# A minibinder against a bacterial DUF302 domain-containing protein

The site on this bacterial DUF302 domain-containing protein poses a problem of mixed chemistry. Aromatic and aliphatic side chains lie among acids, a lysine and small polar groups, and a loop near the N-terminus offers exposed backbone. A binder has to cover the greasy parts while finding partners for the polar groups it takes out of water.

Target sequence: MGSTDFVYIAETTKSFQEAVIAVRRAAESAKWGILGDYDFSEILAAKGFPQSEQVKSLDICAPAHANRFMSAERLTALCMPCSVLIFTDKGKTKIAAMRPGAVLPQIFLEAASKIGEQAKQIDEEVESIIDQAARG

Starting minibinder, 75 residues: MPYSIDGLRAMSEEELEAAIAEIAEIVQDTAADRAAEKSPKNRAFLAHVIRKGNTLIMLLSAILRRAEEERRRRA

The two are predicted to dock like this:
């Protein structure tokens, strides 16, 4: 499955653990904070549901972008922070995120009219974080 | 379910309603699991799942509302 206007996906030659570290570093370099770390496969395995693939979500946030969305419409905070998913799929490591700039204005029309071009910039920053993490 | 905004907009009202109901059931079940969960780490994980399900419900609901408005304008 490739990227769409809804989801950005990149493949990497890094191992799962190397990709997790790379996403953390790329987010930090872009001045995005890490607000959550949810290891889906580890938690499910500990509850008696062993997993054949590794899956982790890192919740990232850029305060300036969050402020723009919340100033346009406070309820956009219900859909924050942005989650970056790191997972294995048939021997490959992949990094994905839902595009907040594409999705939030669909839900919150008031925000759409006020955010404008910043929505594209937010999605470009998320893509850049993923691309930097996937490189090499 | 399609992974593009255009694809979601192409879904029928019935398909959107069914998708919303399915996700709502998952969220409801997850909330019940969270209410019974004692581990702080596991409770945080379940809250995360609920949050993502609710975001998807909100997106699909917005698309459904637009489809209903379009139908009324044509009637």
């Amino acid at each position: 499955m490739g990227s769409t206007d809804f989801v950005y996906i990149a493949e990497t030659t890094k191992s799962f653990q190397e990709a997790v570290i790379a996403v953390r570093r790329a987010a930090e370099s872009a001045k995005w904070g890490i607000l959550g770390d949810y290891d889906f496969s580890e938690i499910l395995a500990a509850k008696g549901f062993p997993q054949s693939e590794q899956v982790k979500s890192l919740d990232i946030c850029a305060p300036a972008h969050a402020n723009r969305f919340m100033s346009a419409e406070r309820l956009t905070a219900l859909c924050m922070p942005c989650s970056v998913l790191i997972f294995t799929d048939k021997g490959k490591t992949k990094i994905a995120a839902m595009r907040p700039g594409a999705v939030l204005p669909q839900i919150f029309l008031e925000a759409a009219s006020k955010i404008g071009e910043q929505a594209k910039q937010i999605d470009e920053e998320v893509e850049s974080i993923i691309d930097q993490a996937a490189r090499g | 379910m399609p992974y593009s905004i255009d694809g979601l907009r192409a879904m029928s009202e019935e398909e959107l309603e069914a998708a919303i109901a399915e996700i709502a059931e998952i969220v409801q079940d997850t909330a019940a699991d969270r209410a019974a969960e004692k581990s702080p780490k596991n409770r945080a994980f379940l809250a995360h799942v609920i949050r993502k399900g609710n975001t998807l419900i909100m997106l699909l609901s917005a698309i459904l509302r637009r489809a209903e408005e379009e139908r009324r304008r044509r009637a």

At the start, the binder's N-terminal loop and helix 1 lie against the target's N-terminal loop and Gln106. Helix 3 runs from target Glu42 and Ile43, past target Tyr38, Phe40 and Asp59, to target Cys79 and Ile107.

All structures and outcomes here are computed, with nothing measured at the bench. Each step applies one or two swaps to the reference, the best design so far, and is compared with it. Target residues are labelled as such, and all others belong to the binder.

## Helix 3 and its surroundings

Step 1, Lys41→Leu/His48→Ile, is predicted to be severely damaging. In the reference, these helix 3 residues do different jobs: Lys41 forms a salt bridge with target Glu42 and leans on target Ile43, while His48 rests against target Tyr38 and Phe40. The variant cannot be placed reliably on the target. Losing the charge, the flat ring or both could be responsible, and the starting design remains the reference.

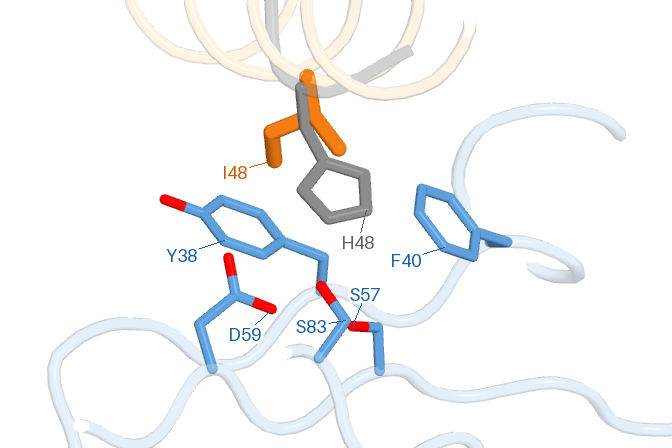
His48→Ile near target Tyr38, Phe40 and Asp59, with the old side chain gray, the new one orange and target residues blue. Throughout, dashed lines are the polar contacts of just the one model drawn; a bond that most other predictions lack is treated as absent in the text.

Step 2, Arg9→Lys/Asn42→Thr, is expected to enhance affinity and becomes the reference. Lys9 in helix 1 keeps the hydrogen bond that arginine makes to target Gln106. Thr42 in helix 3, like asparagine, only grazes target Ile43 and Lys47. Elsewhere, Ile5 gains contact with target Ala102, which suggests a small settling of helix 1, though neither swap can be credited alone.

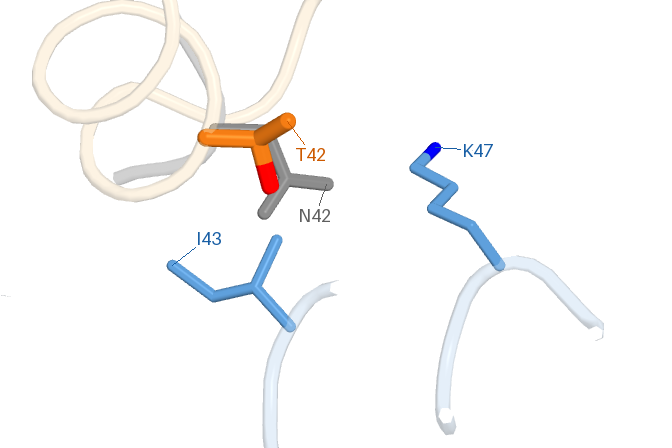
Asn42→Thr beside target Ile43 and Lys47.

In step 3, Leu46→Tyr is predicted to be beneficial and is carried forward. Leucine at this helix 3 position has no lasting contact with the target, and tyrosine merely brushes target Lys47. Nearby, His48 gains a hydrogen bond to target Ser57. The benefit may be indirect, perhaps through the seating of the helix, since the tyrosine's own contact explains little.

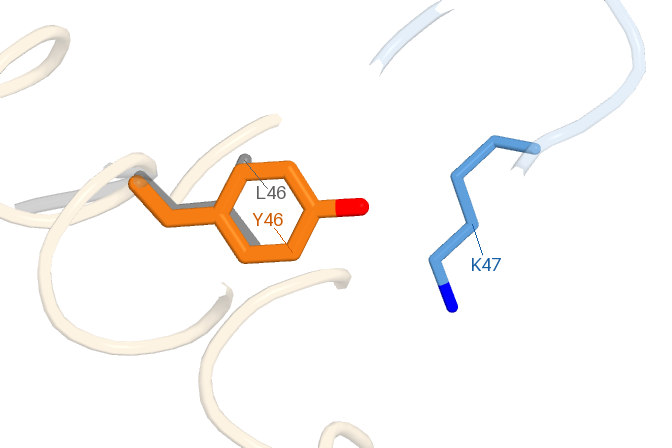
Leu46→Tyr beside target Lys47.

Step 4 tries Ala44→Trp, which is expected to reduce affinity and is dropped. Alanine in helix 3 hardly reaches target Tyr38, whereas tryptophan both lies against it and hydrogen-bonds to it. Meanwhile His48, one turn away, loses its bond to target Ser57. The bulky indole plausibly disturbs the neighboring fit by more than its new contacts repay.

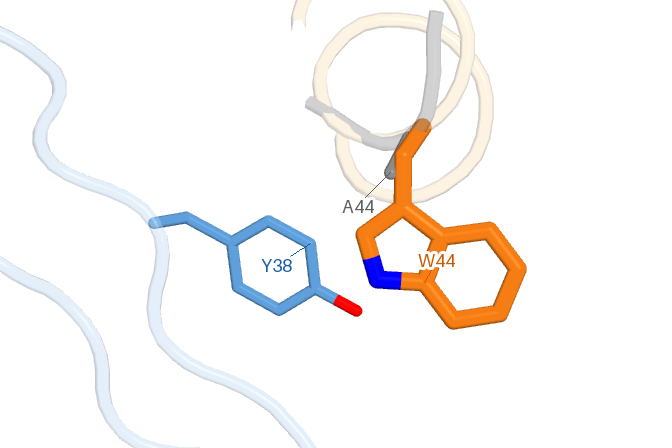
Ala44→Trp next to target Tyr38.

## The N-terminal segment and the interface edges

For step 5, Tyr3→Ala, the prediction is neutral, and the reference stands. Alanine in the binder's opening loop still touches target Met1 and keeps the backbone hydrogen bond to target Thr4. A main-chain bond needs no particular side chain, which may be why the ring is dispensable.

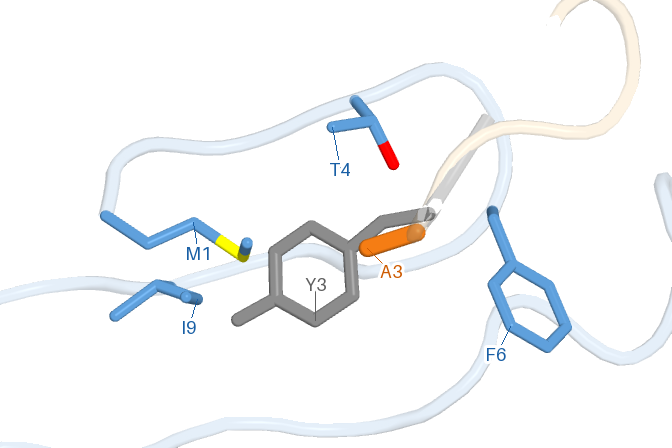
Tyr3→Ala among target Met1, Thr4, Phe6 and Ile9.

Step 6, Ser4→Gln/Tyr46→Asp, is predicted to be deleterious and is set aside. Asp46 turns a glancing contact with target Lys47 into a salt bridge. In the loop, Ser4 skims target Thr4, Asp5 and Phe6, while Gln4 skims only the aspartate. Tyr3 loses its hold on target Met1 and Thr4, and Ile5 loses its backbone bond to target Asp5. The loosened N-terminal segment seems to outweigh the new charge pair, whichever swap causes it.

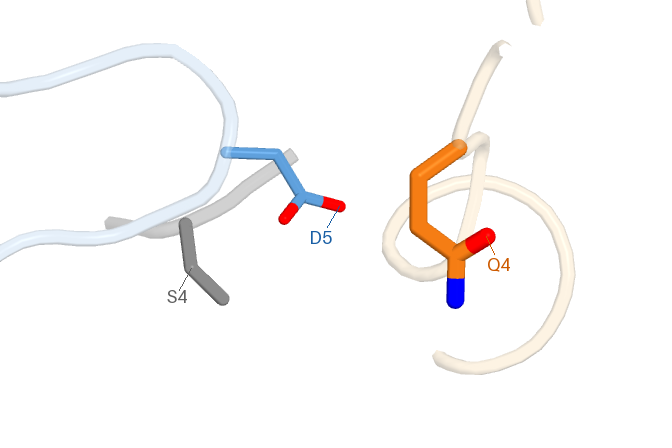
Ser4→Gln near target Asp5, with the old binder overlaid on the new pose.

With Ile5→Tyr/Arg66→Asn, step 7 is expected to reduce affinity, so neither swap is kept. Tyr5 in helix 1 preserves the backbone bond to target Asp5 and the packing against target Asp5, Phe6 and Gln106, adding a hydrogen bond to that glutamine. In helix 3, Arg66 bonds to both the side chain and backbone of target Gln106 and lies against target Leu109, but the shorter asparagine holds none of these. The bond from His48 to target Ser57 also goes. Lost reach at position 66 is a likely cause, although the tyrosine may contribute.

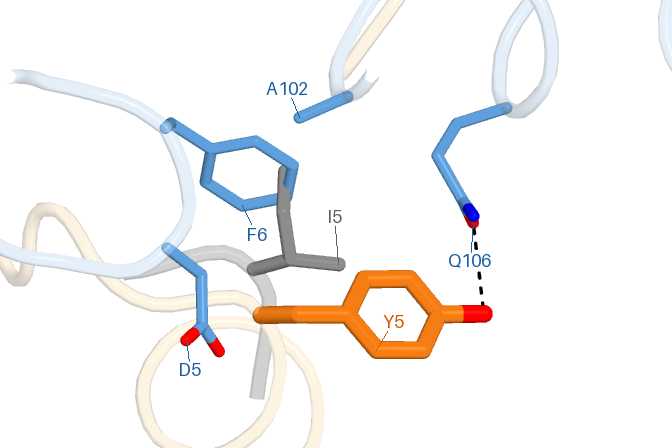
Ile5→Tyr among target Asp5, Phe6, Ala102 and Gln106.

## Hydrophobic patches and charge pairs

Step 8, Phe45→Tyr/Leu59→Tyr, is predicted to be strongly deleterious and is discarded. Both original helix 3 residues occupy largely nonpolar patches, Phe45 against target Tyr38, Phe40 and Ile43, and Leu59 against target Phe6, Gln106 and Ile107. No dependable model of the variant complex emerges. A buried hydroxyl at either position, or extra bulk at 59, could spoil the fit.

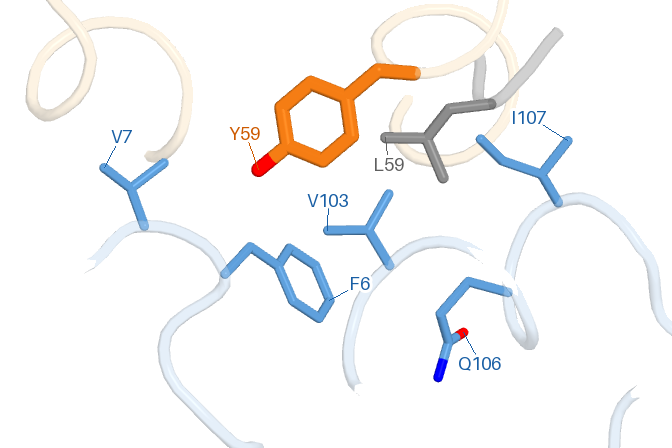
Leu59→Tyr with target Phe6, Val103, Gln106 and Ile107.

In step 9, Tyr46→Val/Arg51→Phe is expected to reduce affinity sharply, leaving the reference unchanged. Tyr46 has only a light contact with target Lys47, but Arg51, midway along helix 3, hydrogen-bonds to target Tyr38 and pairs with target Asp59. The variant's binding mode is uncertain. Phenylalanine can replace neither polar interaction, which makes it the likelier culprit, though valine also removes a favorable tyrosine and is a poor helix former.

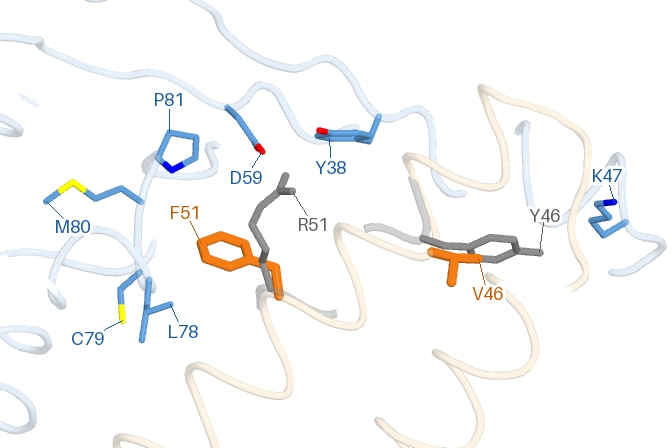
Tyr46→Val/Arg51→Phe with target Tyr38, Lys47, Asp59 and Cys79.

Step 10 introduces Lys41→Phe/Leu59→Met, predicted to be highly damaging and not retained. Phenylalanine removes the charge that pairs with target Glu42, and flexible methionine replaces the branched leucine seated on target Phe6, Gln106 and Ile107. The modelled complex is too uncertain to show new contacts. Positions 41 and 59 each appear in an earlier large loss, also alongside another swap, so their separate costs are unresolved.

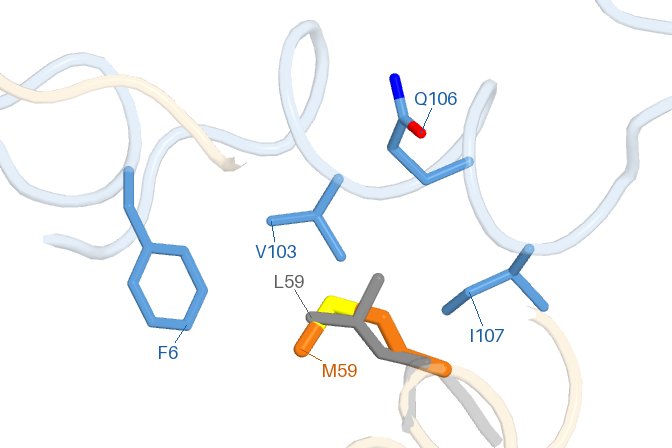
Leu59→Met near target Phe6, Val103, Gln106 and Ile107, with the variant overlaid on the earlier pose.

Step 11, Tyr3→Phe/Leu56→Ile, is predicted to be tolerated, without displacing the reference. Phe3 keeps the contacts with target Met1 and Thr4 and adds one with target Phe6. Position 56 in helix 3 stays at the fringe of that same ring with either side chain. His48 loses its bond to target Ser57 here too, so that bond alone seems an insufficient explanation for steps 3, 4 and 7.

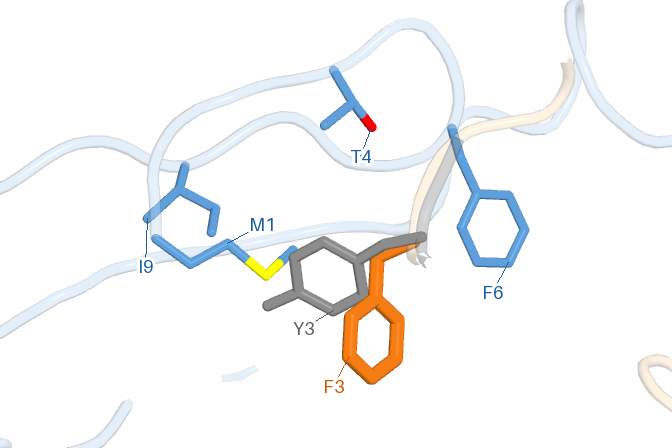
Tyr3→Phe among target Met1, Thr4, Phe6 and Ile9.

For step 12, Glu37→Lys/Arg51→Phe, the predicted effect is severely deleterious, and both swaps are dropped. Reversing the charge at loop position 37 ends its salt bridge with target Lys47 and leaves it without a steady partner. Phe51 trades arginine's polar bonds to target Tyr38 and Asp59 for packing against target Cys79 and Met80.

The helix appears to shift. Thr42 settles on target Lys47, Phe45 reaches target Leu44 and His48 bonds to target Asp59, while Lys41 parts from target Glu42 and Lys52 from the backbone of target Pro81. Together with step 9, this suggests that position 51 needs its arginine, although neither step isolates it.

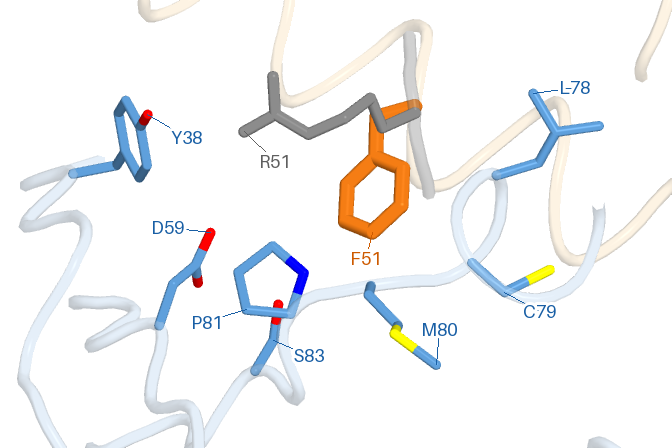
Arg51→Phe with target Tyr38, Asp59, Cys79 and Met80.

Thr42→Val, in step 13, is predicted to be neutral, so threonine stays. Exchanging a hydroxyl for a methyl converts faint contact with target Ile43 and Lys47 into firmer packing on the isoleucine. The two side chains have nearly the same shape, and the position may be too peripheral for the added contact to matter.

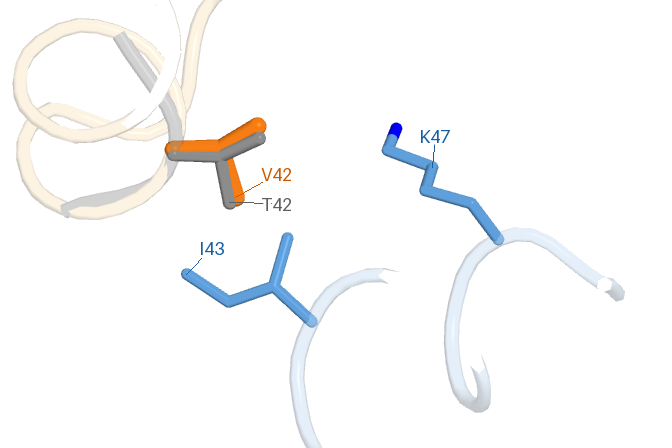
Thr42→Val beside target Ile43 and Lys47.

## Around target Phe6 and Cys79

Step 14, Tyr3→Ile/Leu8→Phe, is predicted to be advantageous and becomes the reference. Ile3 retains the contact with target Met1 and the backbone bond to target Thr4, and also reaches target Phe6. Phe8 in helix 1 takes over leucine's contact with that ring. Ile5 gains packing on target Val103, and Asp6 gains a backbone bond to target Asp5. A snugger hydrophobic cluster around target Phe6 is a reasonable reading, with the credit belonging to the pair.

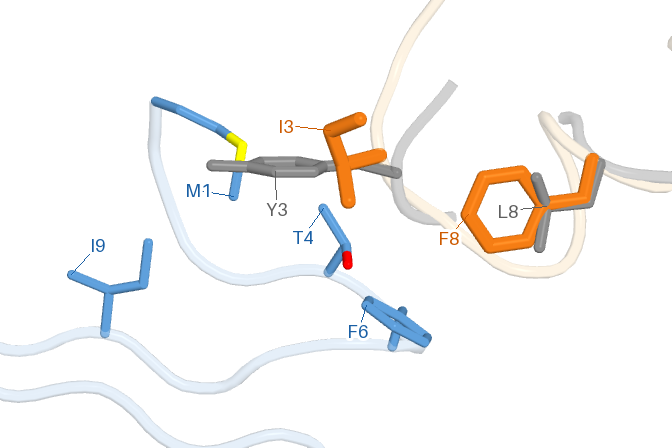
Tyr3→Ile/Leu8→Phe around target Met1, Thr4, Phe6 and Ile9.

In step 15, Asp6→Lys is expected to reduce affinity and is not adopted. Asp6 in helix 1 sits near the like charge of target Asp5, so lysine looks attractive on paper. Yet it forms no salt bridge, gives up the backbone bond to that aspartate and only grazes target Thr4. Ile3 loses target Met1, Thr4 and Phe6, while Lys9 and Ile63 move against the phenylalanine. Aspartate often stabilizes the start of a helix, and here it may help hold the segment in register.

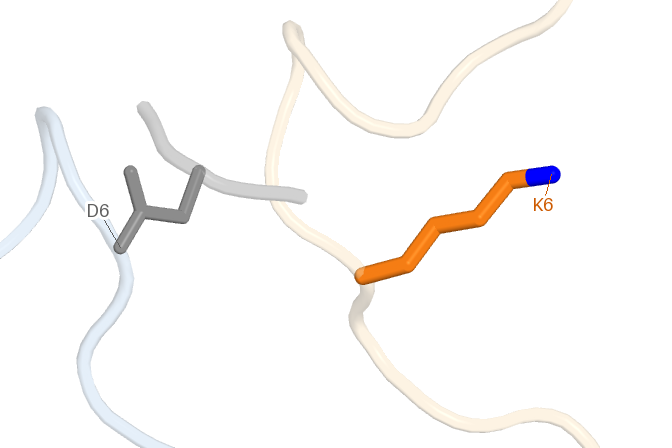
Asp6→Lys, with the old binder overlaid on the new pose.

Step 16 makes the swap Ile5→Val, which is predicted to be damaging, so isoleucine remains. Ile5 bonds through the backbone to target Asp5 and nestles among target Asp5, Phe6, Ala102, Val103 and Gln106. Valine, just one carbon smaller, keeps no stable contact. The full length of isoleucine may be needed to bridge the target's loop and helix.

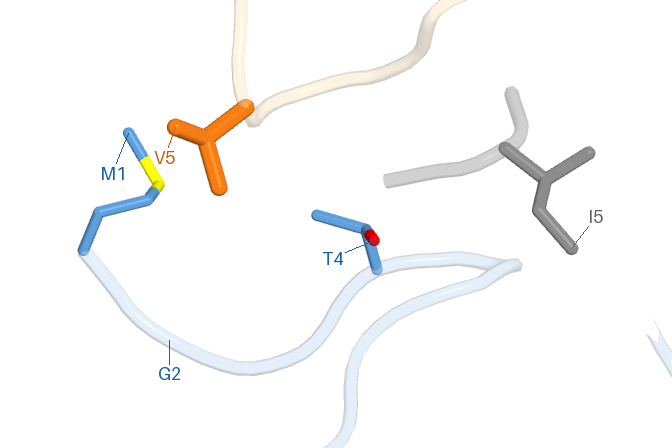
Ile5→Val near target Met1, Gly2 and Thr4, with the old binder overlaid on the new pose.

Step 17, Lys9→Arg/Lys52→Glu, is expected to reduce affinity, and the reference holds. Lys9 hydrogen-bonds to target Gln106, whereas Arg9 now only skims it and target Asp5 and Phe6. In helix 3, Glu52 keeps lysine's bond to target Ser83, loses the one to the backbone of target Pro81 and brings negative charge near target Asp59. His48 gains packing on target Ser57, but Ile3 loses its contacts. Repulsion at position 52 is a plausible cause, though the disturbed N-terminal segment may share the blame.

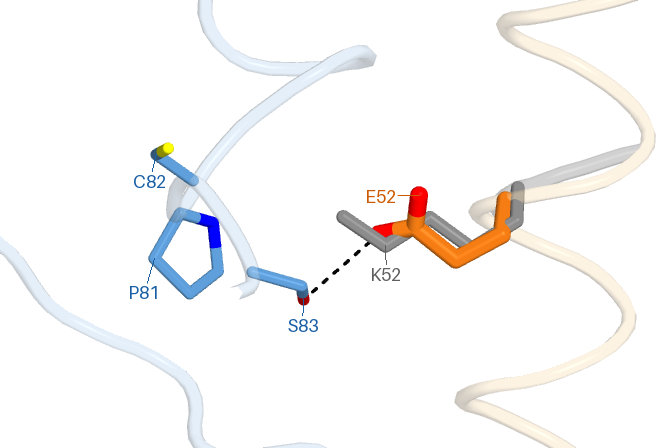
Lys52→Glu beside target Pro81, Cys82 and Ser83.

In step 18, Ala44→Ile/Thr55→Asp is predicted to be strongly deleterious and is rejected. On helix 3 of the reference, Ala44 is just within reach of target Tyr38, and Thr55 rests on target Cys79. The variant has no trustworthy placement. Aspartate may bury a charge against a nonpolar patch, and isoleucine may crowd a position where tryptophan is also unfavorable.

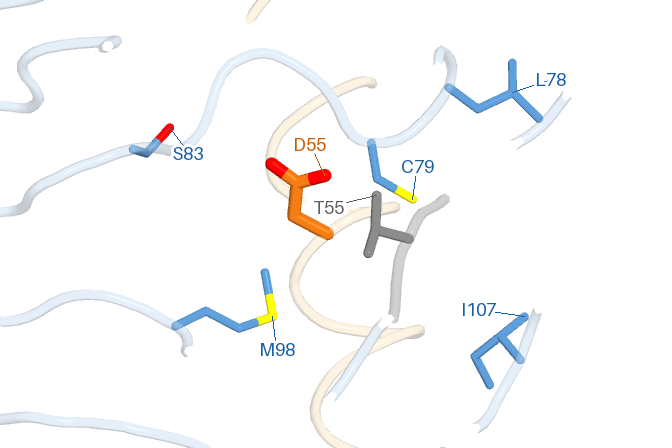
Thr55→Asp among target Leu78, Cys79, Met98 and Ile107.

## The whole interface

The best design is the reference from step 14, which carries Tyr3→Ile/Leu8→Phe/Arg9→Lys/Asn42→Thr/Leu46→Tyr. Together these swaps are expected to enhance affinity greatly over the start, and the interface is modelled with confidence.

Final sequence: MPISIDGFKAMSEEELEAAIAEIAEIVQDTAADRAAEKSPKTRAFYAHVIRKGNTLIMLLSAILRRAEEERRRRA

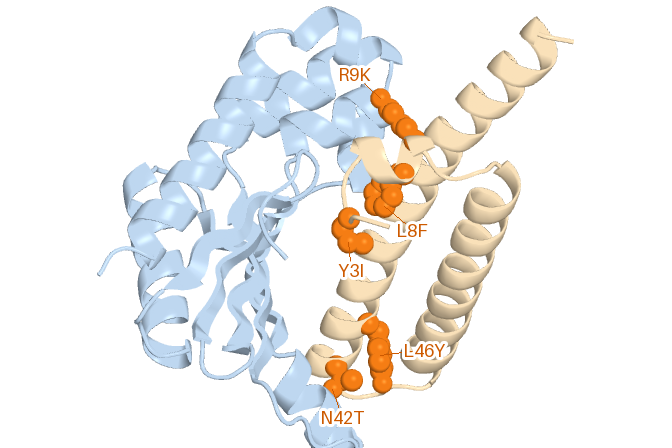
The final complex, with the target pale blue, the binder pale orange and side chains that differ from the start as orange spheres.

At the target's N-terminal loop, the predictions favor backbone pairing supported by hydrophobic side chains. Ile3, Ile5 and Phe8 gather around target Phe6, with Asp6 alongside, while Lys9 and the long Arg66 hydrogen-bond to target Gln106. Position 3 accepts varied side chains, but position 5 prefers isoleucine to valine, and position 6 prefers aspartate to lysine.

Along helix 3 and the loop before it, they favor complementary charges: Glu37 for target Lys47, Lys41 for target Glu42 and Arg51 for target Asp59, with Lys52 donating hydrogen bonds to target Pro81 and Ser83. The rings of Phe45 and His48 cover the patch around target Phe40, and uncharged Thr55, Met58 and Leu59 cover the one around target Cys79 and Ile107. These preferences rest on modelled contacts and paired swaps, so each is tentative. At the margins, Ala44 and Tyr46 are favored, and position 42 takes threonine or valine.

The predictions argue against replacing salt-bridging residues with hydrophobic ones, placing acids at 52 or 55, and adding bulk at 44 or 59. They also caution against judging a swap by its new contact alone, since a gained hydrogen bond or salt bridge can come with losses elsewhere in the interface.